Designing a minibinder for a beta-lactamase hydrolase-like protein

The target is the beta-lactamase hydrolase-like protein phosphatase-like domain-containing protein from Gammaproteobacteria.

Target sequence: MKHLHQNIHVGGQITAQDFDALAQAGIKVIINNRPDGEEPGQLSHADATKLAEERGMEYHYLPMANGQPLPESTVHDFKEVLDATTDPIFIHCRSGMRSTVIWALGQIPAGSITVDEAISKAKDAGIPLDNVRAMLESVVPA

Starting binder: GVLVFLEVDIPDGYSISLIIYRRKLDDGKKEYSLSKVVARIDGNDVHFFEMEPAKKLTKKELKEAVKKILDKYGASDAPFDLVDDDDQ

In silico complex, binder last:
């Protein structure tokens, strides 16, 4: 788990064994952007929800499907989860890349973070966004 | 703009993420970009190794580039959808 920005932390795919550590780190909200069934043995969102709730964490399943357009509703719903709390949040997909991009696509148009700052925060979390700068710039408010 | 991630597994615990972005220009034409990111995923540890700069492409060039990459790694059947066929 890496710190991204403010109360937001990011990582790759989690297993059932990770939930105690997430709770001990003070995580209160989990956002999963990875659809079920992308790989054999992947923890399902139904099982992950149960594991989170048993430990007093909220769980939000907001998948971005491989090979499909990112829905605007997914960016909107993701941002709503962030806006609802200042508690520590963990966002994840397979590698953290999808989750980080969805975060940036919600934050930049809202004016909460600049393109340069989003790229810098992601880089510090080990997630390279330099190669999508043009995309991030395209969502800066006029 | 329309964003598509296309992730495929390749040998030795590596993955390739193709990051595809389509935007509509002021004149109504569409511009496509393709970026390639390579990562090694080891449990919940992820290390990114290769990040090619985004290339600005026509729709035809994008489809050819994606096909070439997928063919190279035996993933030619990986579906992706740009939602382009209804440009009104």
């Amino acid at each position: 788990m890496k710190h991204l920005h403010q109360n937001i932390h990011v990582g790759g795919q989690i297993t059932a064994q990770d939930f105690d550590a997430l709770a001990q780190a003070g995580i209160k909200v989990i956002i999963n952007n990875r659809p079920d069934g992308e790989e054999p043995g992947q923890l399902s969102h139904a099982d992950a929800t149960k594991l989170a709730e048993e430990r007093g964490m909220e769980y939000h399943y907001l998948p971005m499907a491989n090979g499909q357009p990112l829905p605007e509703s997914t960016v909107h719903d993701f941002k709503e989860v962030l806006d609802a709390t200042t508690d520590p949040i963990f966002i994840h997909c397979r590698s953290g890349m999808r989750s980080t991009v969805i975060w940036a696509l919600g934050q930049i148009p809202a004016g909460s973070i600049t393109v340069d700052e989003a790229i810098s925060k992601a880089k510090d979390a080990g997630i390279p966004l330099d190669n999508v700068r043009a995309m991030l710039e395209s969502v800066v408010p006029a | 703009g329309v964003l598509v991630f296309l992730e495929v597994d390749i040998p030795d615990g590596y993955s390739i993420s193709l990051i595809i972005y389509r935007r509509k220009l002021d004149d109504g034409k569409k511009e496509y970009s393709l970026s390639k990111v390579v990562a090694r995923i080891d449990g919940n540890d992820v290390h990114f190794f290769e990040m090619e700069p985004a290339k600005k492409l026509t729709k035809k060039e994008l489809k050819e580039a994606v096909k070439k990459i997928l063919d190279k790694y035996g993933a030619s059947d990986a579906p992706f959808d740009l939602v382009d066929d209804d440009d009104q």

All structures and binding outcomes here are computed predictions, not laboratory measurements.

The starting binder is the first reference. The first design changes L to P at position 3, M to F at 51 and P to Y at 79. L3 contacts target M64, L70 and M135, M51 meets target P128, and P79 is peripheral. True or false: predicted binding falls below the reference?

Result: False; it holds level. P3 keeps the backbone hydrogen bond to target L70 and trades M64 for L105, while F51 still meets P128.

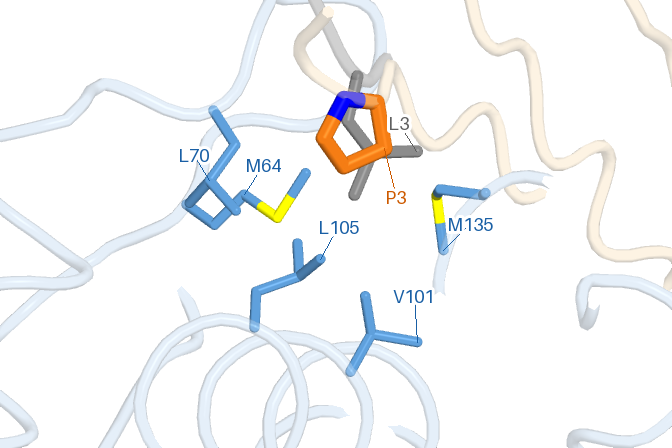
L to P at position 3 beside target M64, L70, L105 and M135, with the old side chain gray, the new orange and target residues blue. The close-ups each come from a single predicted structure, whose polar contacts are dashed; the text counts only contacts that most of the models share.

Do R to N at position 23, V to A at 37 and V to A at 46 strengthen binding? Only V46 has a firm contact, with target S95.

Result: No, predicted binding stays about the same. A46 still reaches target S95, so a small side chain seems sufficient.

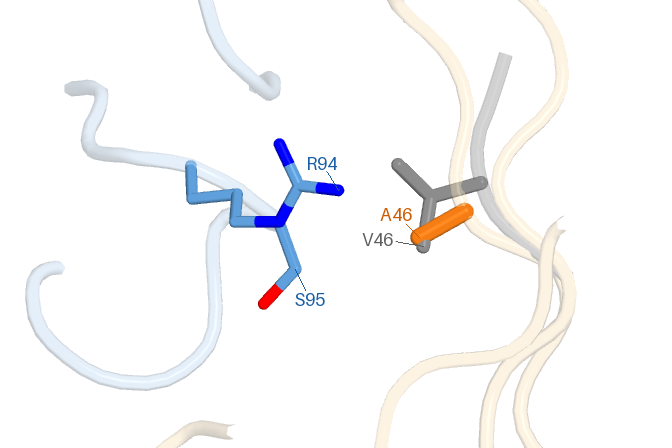
V to A at position 46, with target R94 and S95.

How do L to I at position 6, Y to D at 21 and M to V at 51 look? L6 grazes the target, Y21 touches target M135 and hydrogen-bonds to S138, and M51 meets target P128.

Result: Unremarkable, with modelled binding unchanged. D21 loses target S138 while V51 adds N131, so that hydrogen bond appears dispensable in this combination.

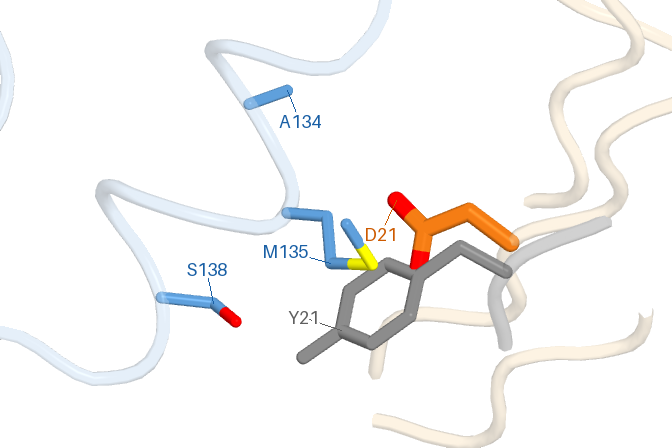
Y to D at position 21, with target A134, M135 and S138.

Would I to V at position 19, Y to W at 21 and V to F at 83 weaken binding? The old residues touch target V132, M135 and S138, and P69, respectively.

Result: No, predicted binding is similar. V19 keeps target V132, and W21 keeps the hydrogen bond and adds V139, possibly offsetting F83's loss of contact.

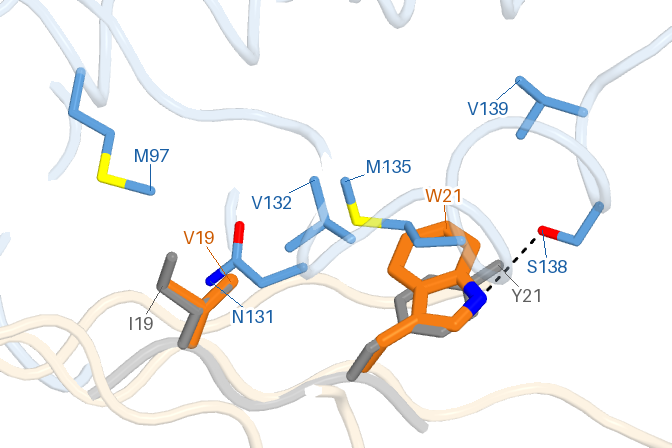
Y to W at position 21 and I to V at 19, with target V132, M135, S138 and V139.

Would a design with F to L at position 5, K to L at 36 and D to G at 81 outcompete the reference? F5, in the first strand, nestles against target M64, M97, R98 and V101. K36 skims target N131, and D81 bonds to target G67 through their backbones.

Result: No, it is predicted to lose. L5 misses target M64 and V101, and G81 loses the backbone bond. Either could outweigh L36's new bond to target N131.

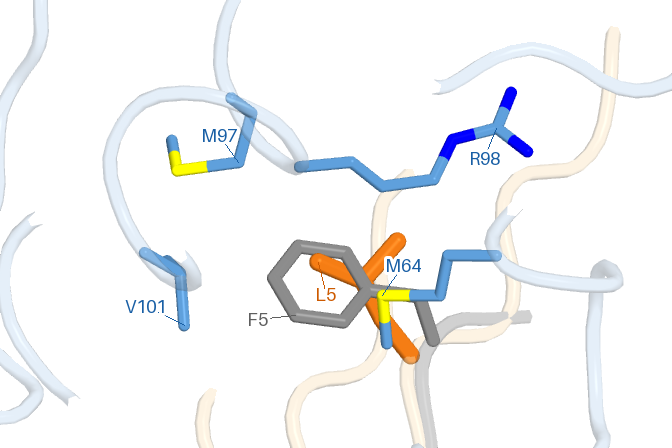
F to L at position 5, with target M64, M97, R98 and V101.

Do E to Q at position 7, Y to L at 21 and I to L at 41 improve affinity? E7 forms a salt bridge with target R98, though near the like-charged E38. Y21 bonds to target S138, and I41 touches target R94.

Result: No, predicted affinity is poorer. L41 keeps its contact, but neutral Q7 reduces the salt bridge to a hydrogen bond, and L21 loses target S138. Since D21 also lost that bond, the missing charge is the likelier cause.

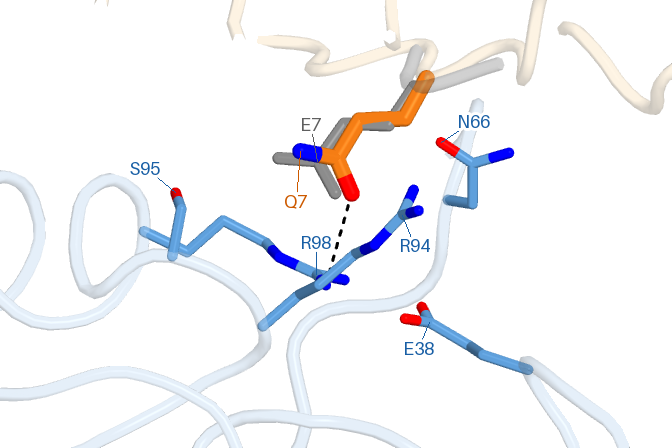
E to Q at position 7, with target E38, R94 and R98.

Next come F to L at position 5, Y to K at 21 and V to I at 46, whose old residues meet target M97, M135 and S95, among others. True or false: the design binds less well?

Result: True, predicted binding is far worse. The binder cannot be placed reliably, so contacts offer no explanation, though L5 recurs from an earlier weakened design.

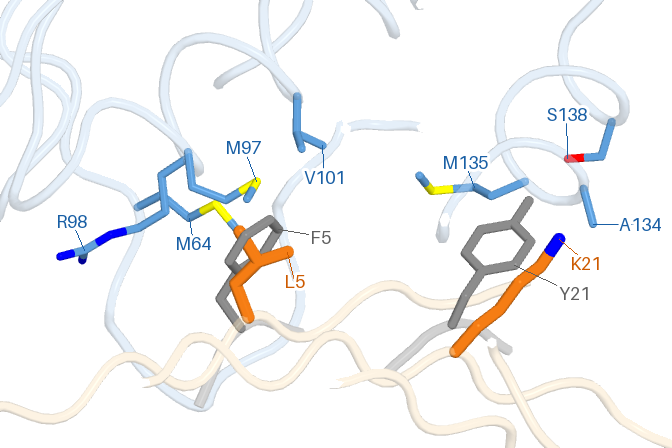
F to L at position 5 and Y to K at 21, with target M64, M97, M135 and S138.

Do V to W at position 4, A to P at 54 and D to N at 81 strengthen binding? V4 lies along target G67, Q68 and P69, A54 brushes target N131, and D81 bonds to target G67.

Result: Yes, predicted binding strengthens, and this becomes the reference. W4 covers target Q68 and P69, P54 settles against N131, and N81 adds a hydrogen bond to Q68. A snugger fit on these target loops may explain the shared gain.

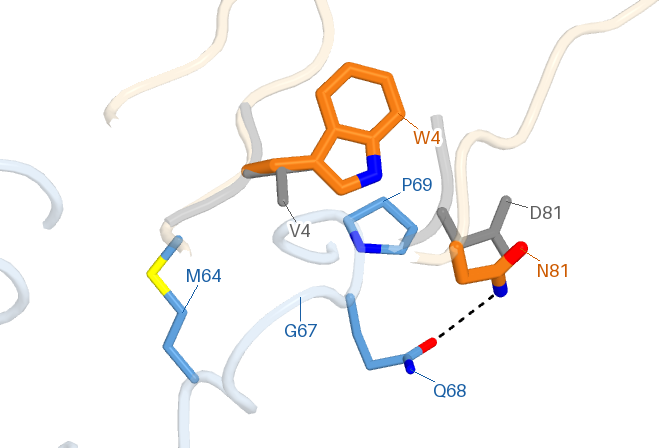
V to W at position 4 and D to N at 81, with target G67, Q68 and P69.

How does V to I at position 38 look? V38 has no lasting target contact.

Result: Unremarkable; computed binding is unchanged, probably because I38 also stays clear of the target.

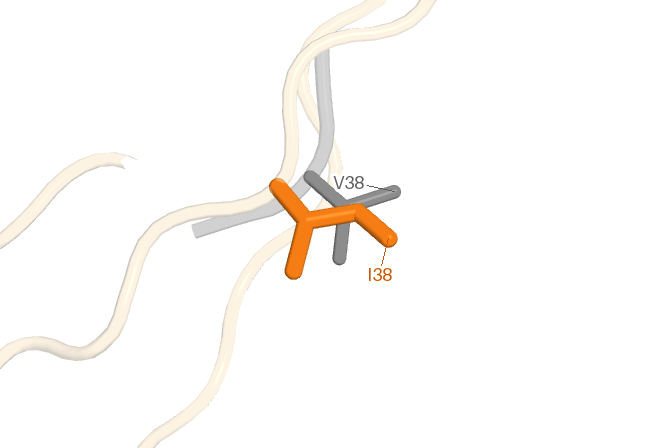
V to I at position 38, with no target residue close enough to draw.

Would Y to L at position 21, N to D at 81 and V to D at 83 weaken binding? Y21 bonds to target S138, N81 bonds to target G67 and Q68, and V83 touches target P69.

Result: Yes, in the prediction. The hydrogen bonds to target S138 and Q68 disappear, D83 leaves P69, and binder L3 loses target M64 and M135. The cost may be cumulative.

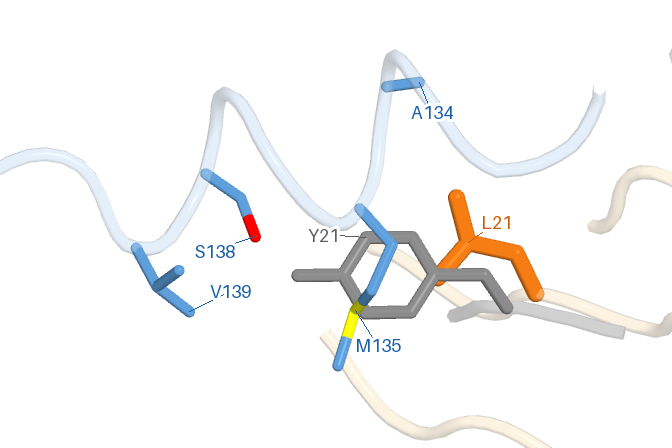
Y to L at position 21, with target A134, M135 and S138.

Would S to E at position 17 let the binder outcompete the reference? S17, in the second strand, has no regular target partner.

Result: Yes, it is predicted to win, and it becomes the reference. E17 hydrogen-bonds to target S95, presumably because its longer side chain spans the gap. This replacement stands alone, so the credit is its own.

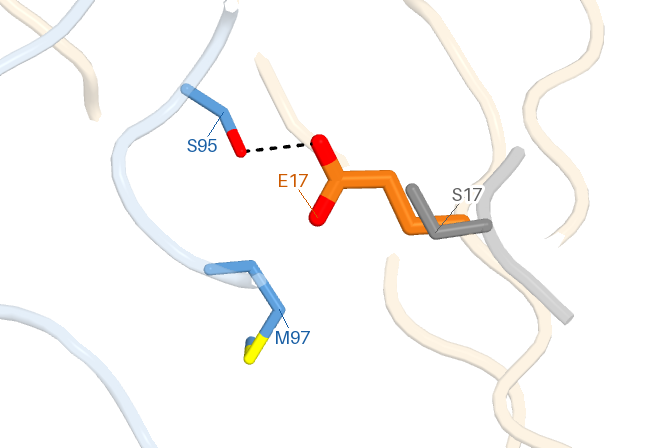
S to E at position 17, with target S95 and M97.

Does L to I at position 6 improve affinity? L6 only skims target N66 and G67.

Result: No, predicted affinity is about equal. I6 sits just as lightly, so branching seems unimportant here.

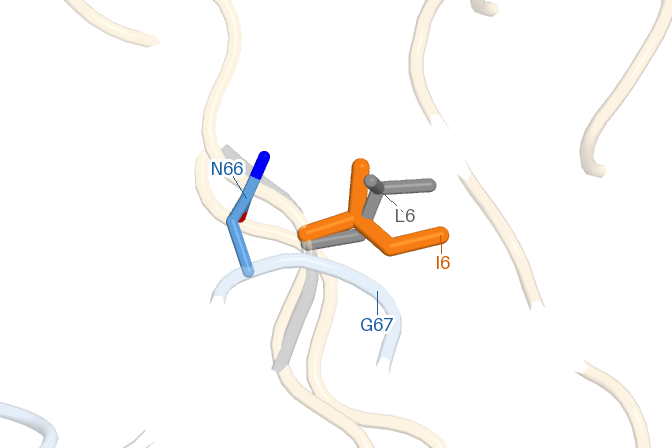
L to I at position 6, with target N66 and G67.

Now take Y to R at position 14, S to I at 33 and N to K at 44. Only N44, in a loop, engages the target, hydrogen-bonding to its D18. True or false: binding falls below the reference?

Result: False; predicted binding improves, and all three replacements enter the reference. K44 forms a salt bridge with target D18, I33 grazes A134, and R14 stays clear. The charge pair is a plausible, though not isolated, cause, and the gain comes despite binder N81 losing its hydrogen bonds.

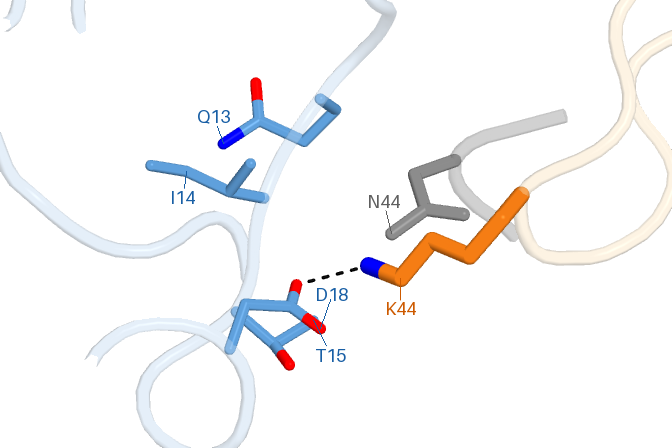
N to K at position 44, with target Q13, I14, T15 and D18.

Does L to I at position 3 strengthen binding? L3 touches target M64, L70 and M135.

Result: No, modelled binding stays about the same. Like proline earlier, I3 swaps target M64 for L105 and keeps the backbone bond to L70, suggesting tolerance for modest nonpolar residues.

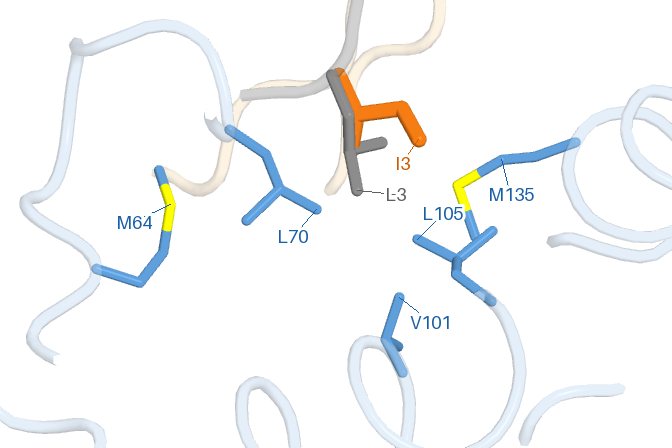
L to I at position 3, with target M64, L70, L105 and M135.

How do L to S at position 6, I to V at 19 and F to K at 48 look? L6 now touches target G67, and I19 meets target M97 and V132. F48, in the fourth strand, spreads across target S95, M97, G126, I127 and P128.

Result: Poor; predicted binding deteriorates sharply. K48 abandons that largely nonpolar patch, which probably suits a ring better than a charge. S6 and V19 also shed contacts and may contribute.

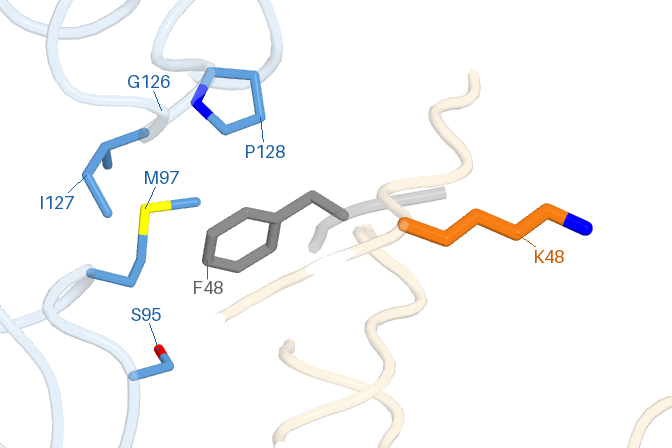
F to K at position 48, with target S95, M97, G126, I127 and P128.

Would S to F at position 35, F to L at 48 and N to S at 81 weaken binding? S35 hydrogen-bonds to the backbone of target N131, F48 covers the patch just described, and N81 is now marginal.

Result: Yes, greatly, in the prediction. L48 retains only target I127 and P128, suggesting that nonpolar character alone is insufficient. However, F35 gives up the hydrogen bond while adding target V132, so the cause may be shared.

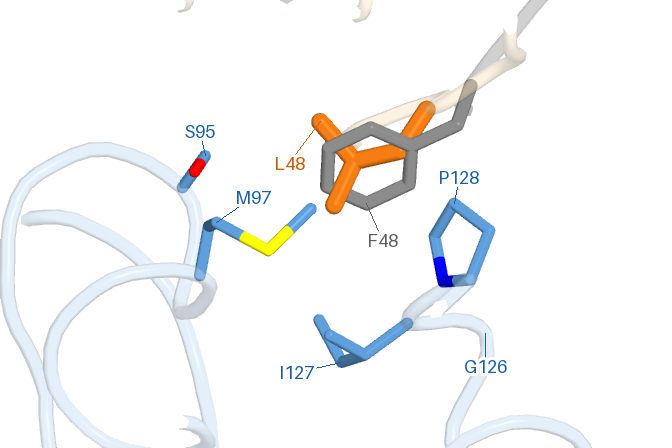
F to L at position 48, with target S95, M97, G126, I127 and P128.

Would L to W at position 3, W to I at 4 and L to G at 82 outcompete the reference? L3 meets target M64, L70 and M135, W4 lies along target G67 to P69, and L82 is peripheral.

Result: No, it is predicted to lose heavily. W3 reaches further, to target V101, V132 and L136, and G82 bonds to G67. Yet I4 loses target P69 and binder S35 loses target N131. The bulky W3 may shift the binder's seating.

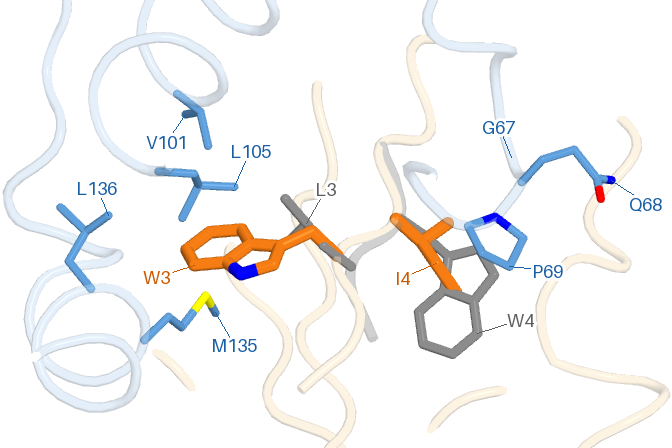
L to W at position 3 and W to I at 4, with target P69, V101, M135 and L136.

Do E to Y at position 7, S to V at 35 and K to N at 44 improve affinity? E7 now pairs with target R94, S35 bonds to target N131, and K44 pairs with target D18.

Result: No, predicted affinity is poorer. Y7 and N44 offer hydrogen bonds in place of salt bridges, and V35 loses its hydrogen bond. These losses probably outweigh a new bridge from binder E17 to target R94.

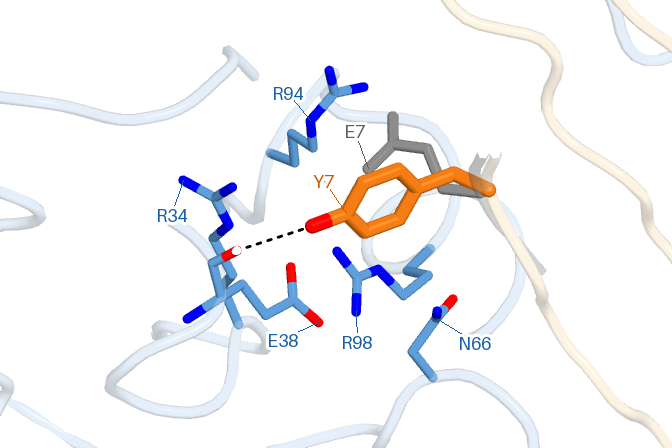
E to Y at position 7, with target E38, N66, R94 and R98.

The best design carries R14, I33 and K44 on top of W4, E17, P54 and N81. It is predicted to bind far better than the start, with a confidently modelled interface.

Final binder: GVLWFLEVDIPDGRSIELIIYRRKLDDGKKEYILSKVVARIDGKDVHFFEMEPPKKLTKKELKEAVKKILDKYGASDAPFNLVDDDDQ

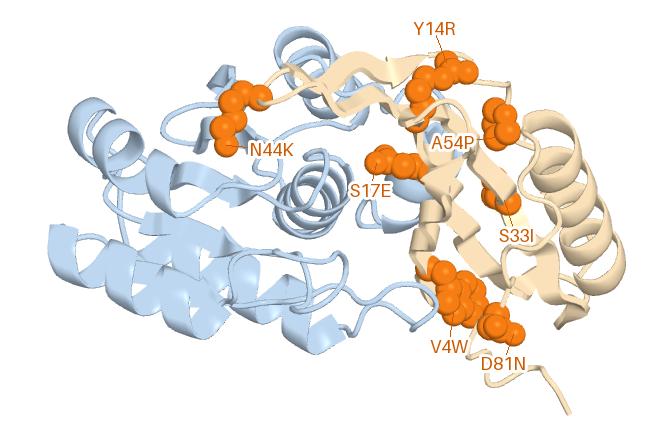
The final complex, with the target pale blue, the binder pale orange and side chains that differ from the start as orange spheres.

The predictions favor a first strand that bonds through its backbone to target N66, G67 and L70, with a modest nonpolar residue at binder position 3, tryptophan at 4 and phenylalanine at 5. They also favor phenylalanine at 48, spanning target M97 and G126 to P128.

Around these, the preferred binder residues are acids at 7 and 9 near target R94, glutamate at 17 for target S95, serine at 35 for target N131 and lysine at 44 for target D18. Only E17's benefit is shown in isolation. The predictions argue against replacing the rings at 5 and 48, enlarging position 3 to tryptophan or neutralizing position 7, although each warning comes from designs with several replacements.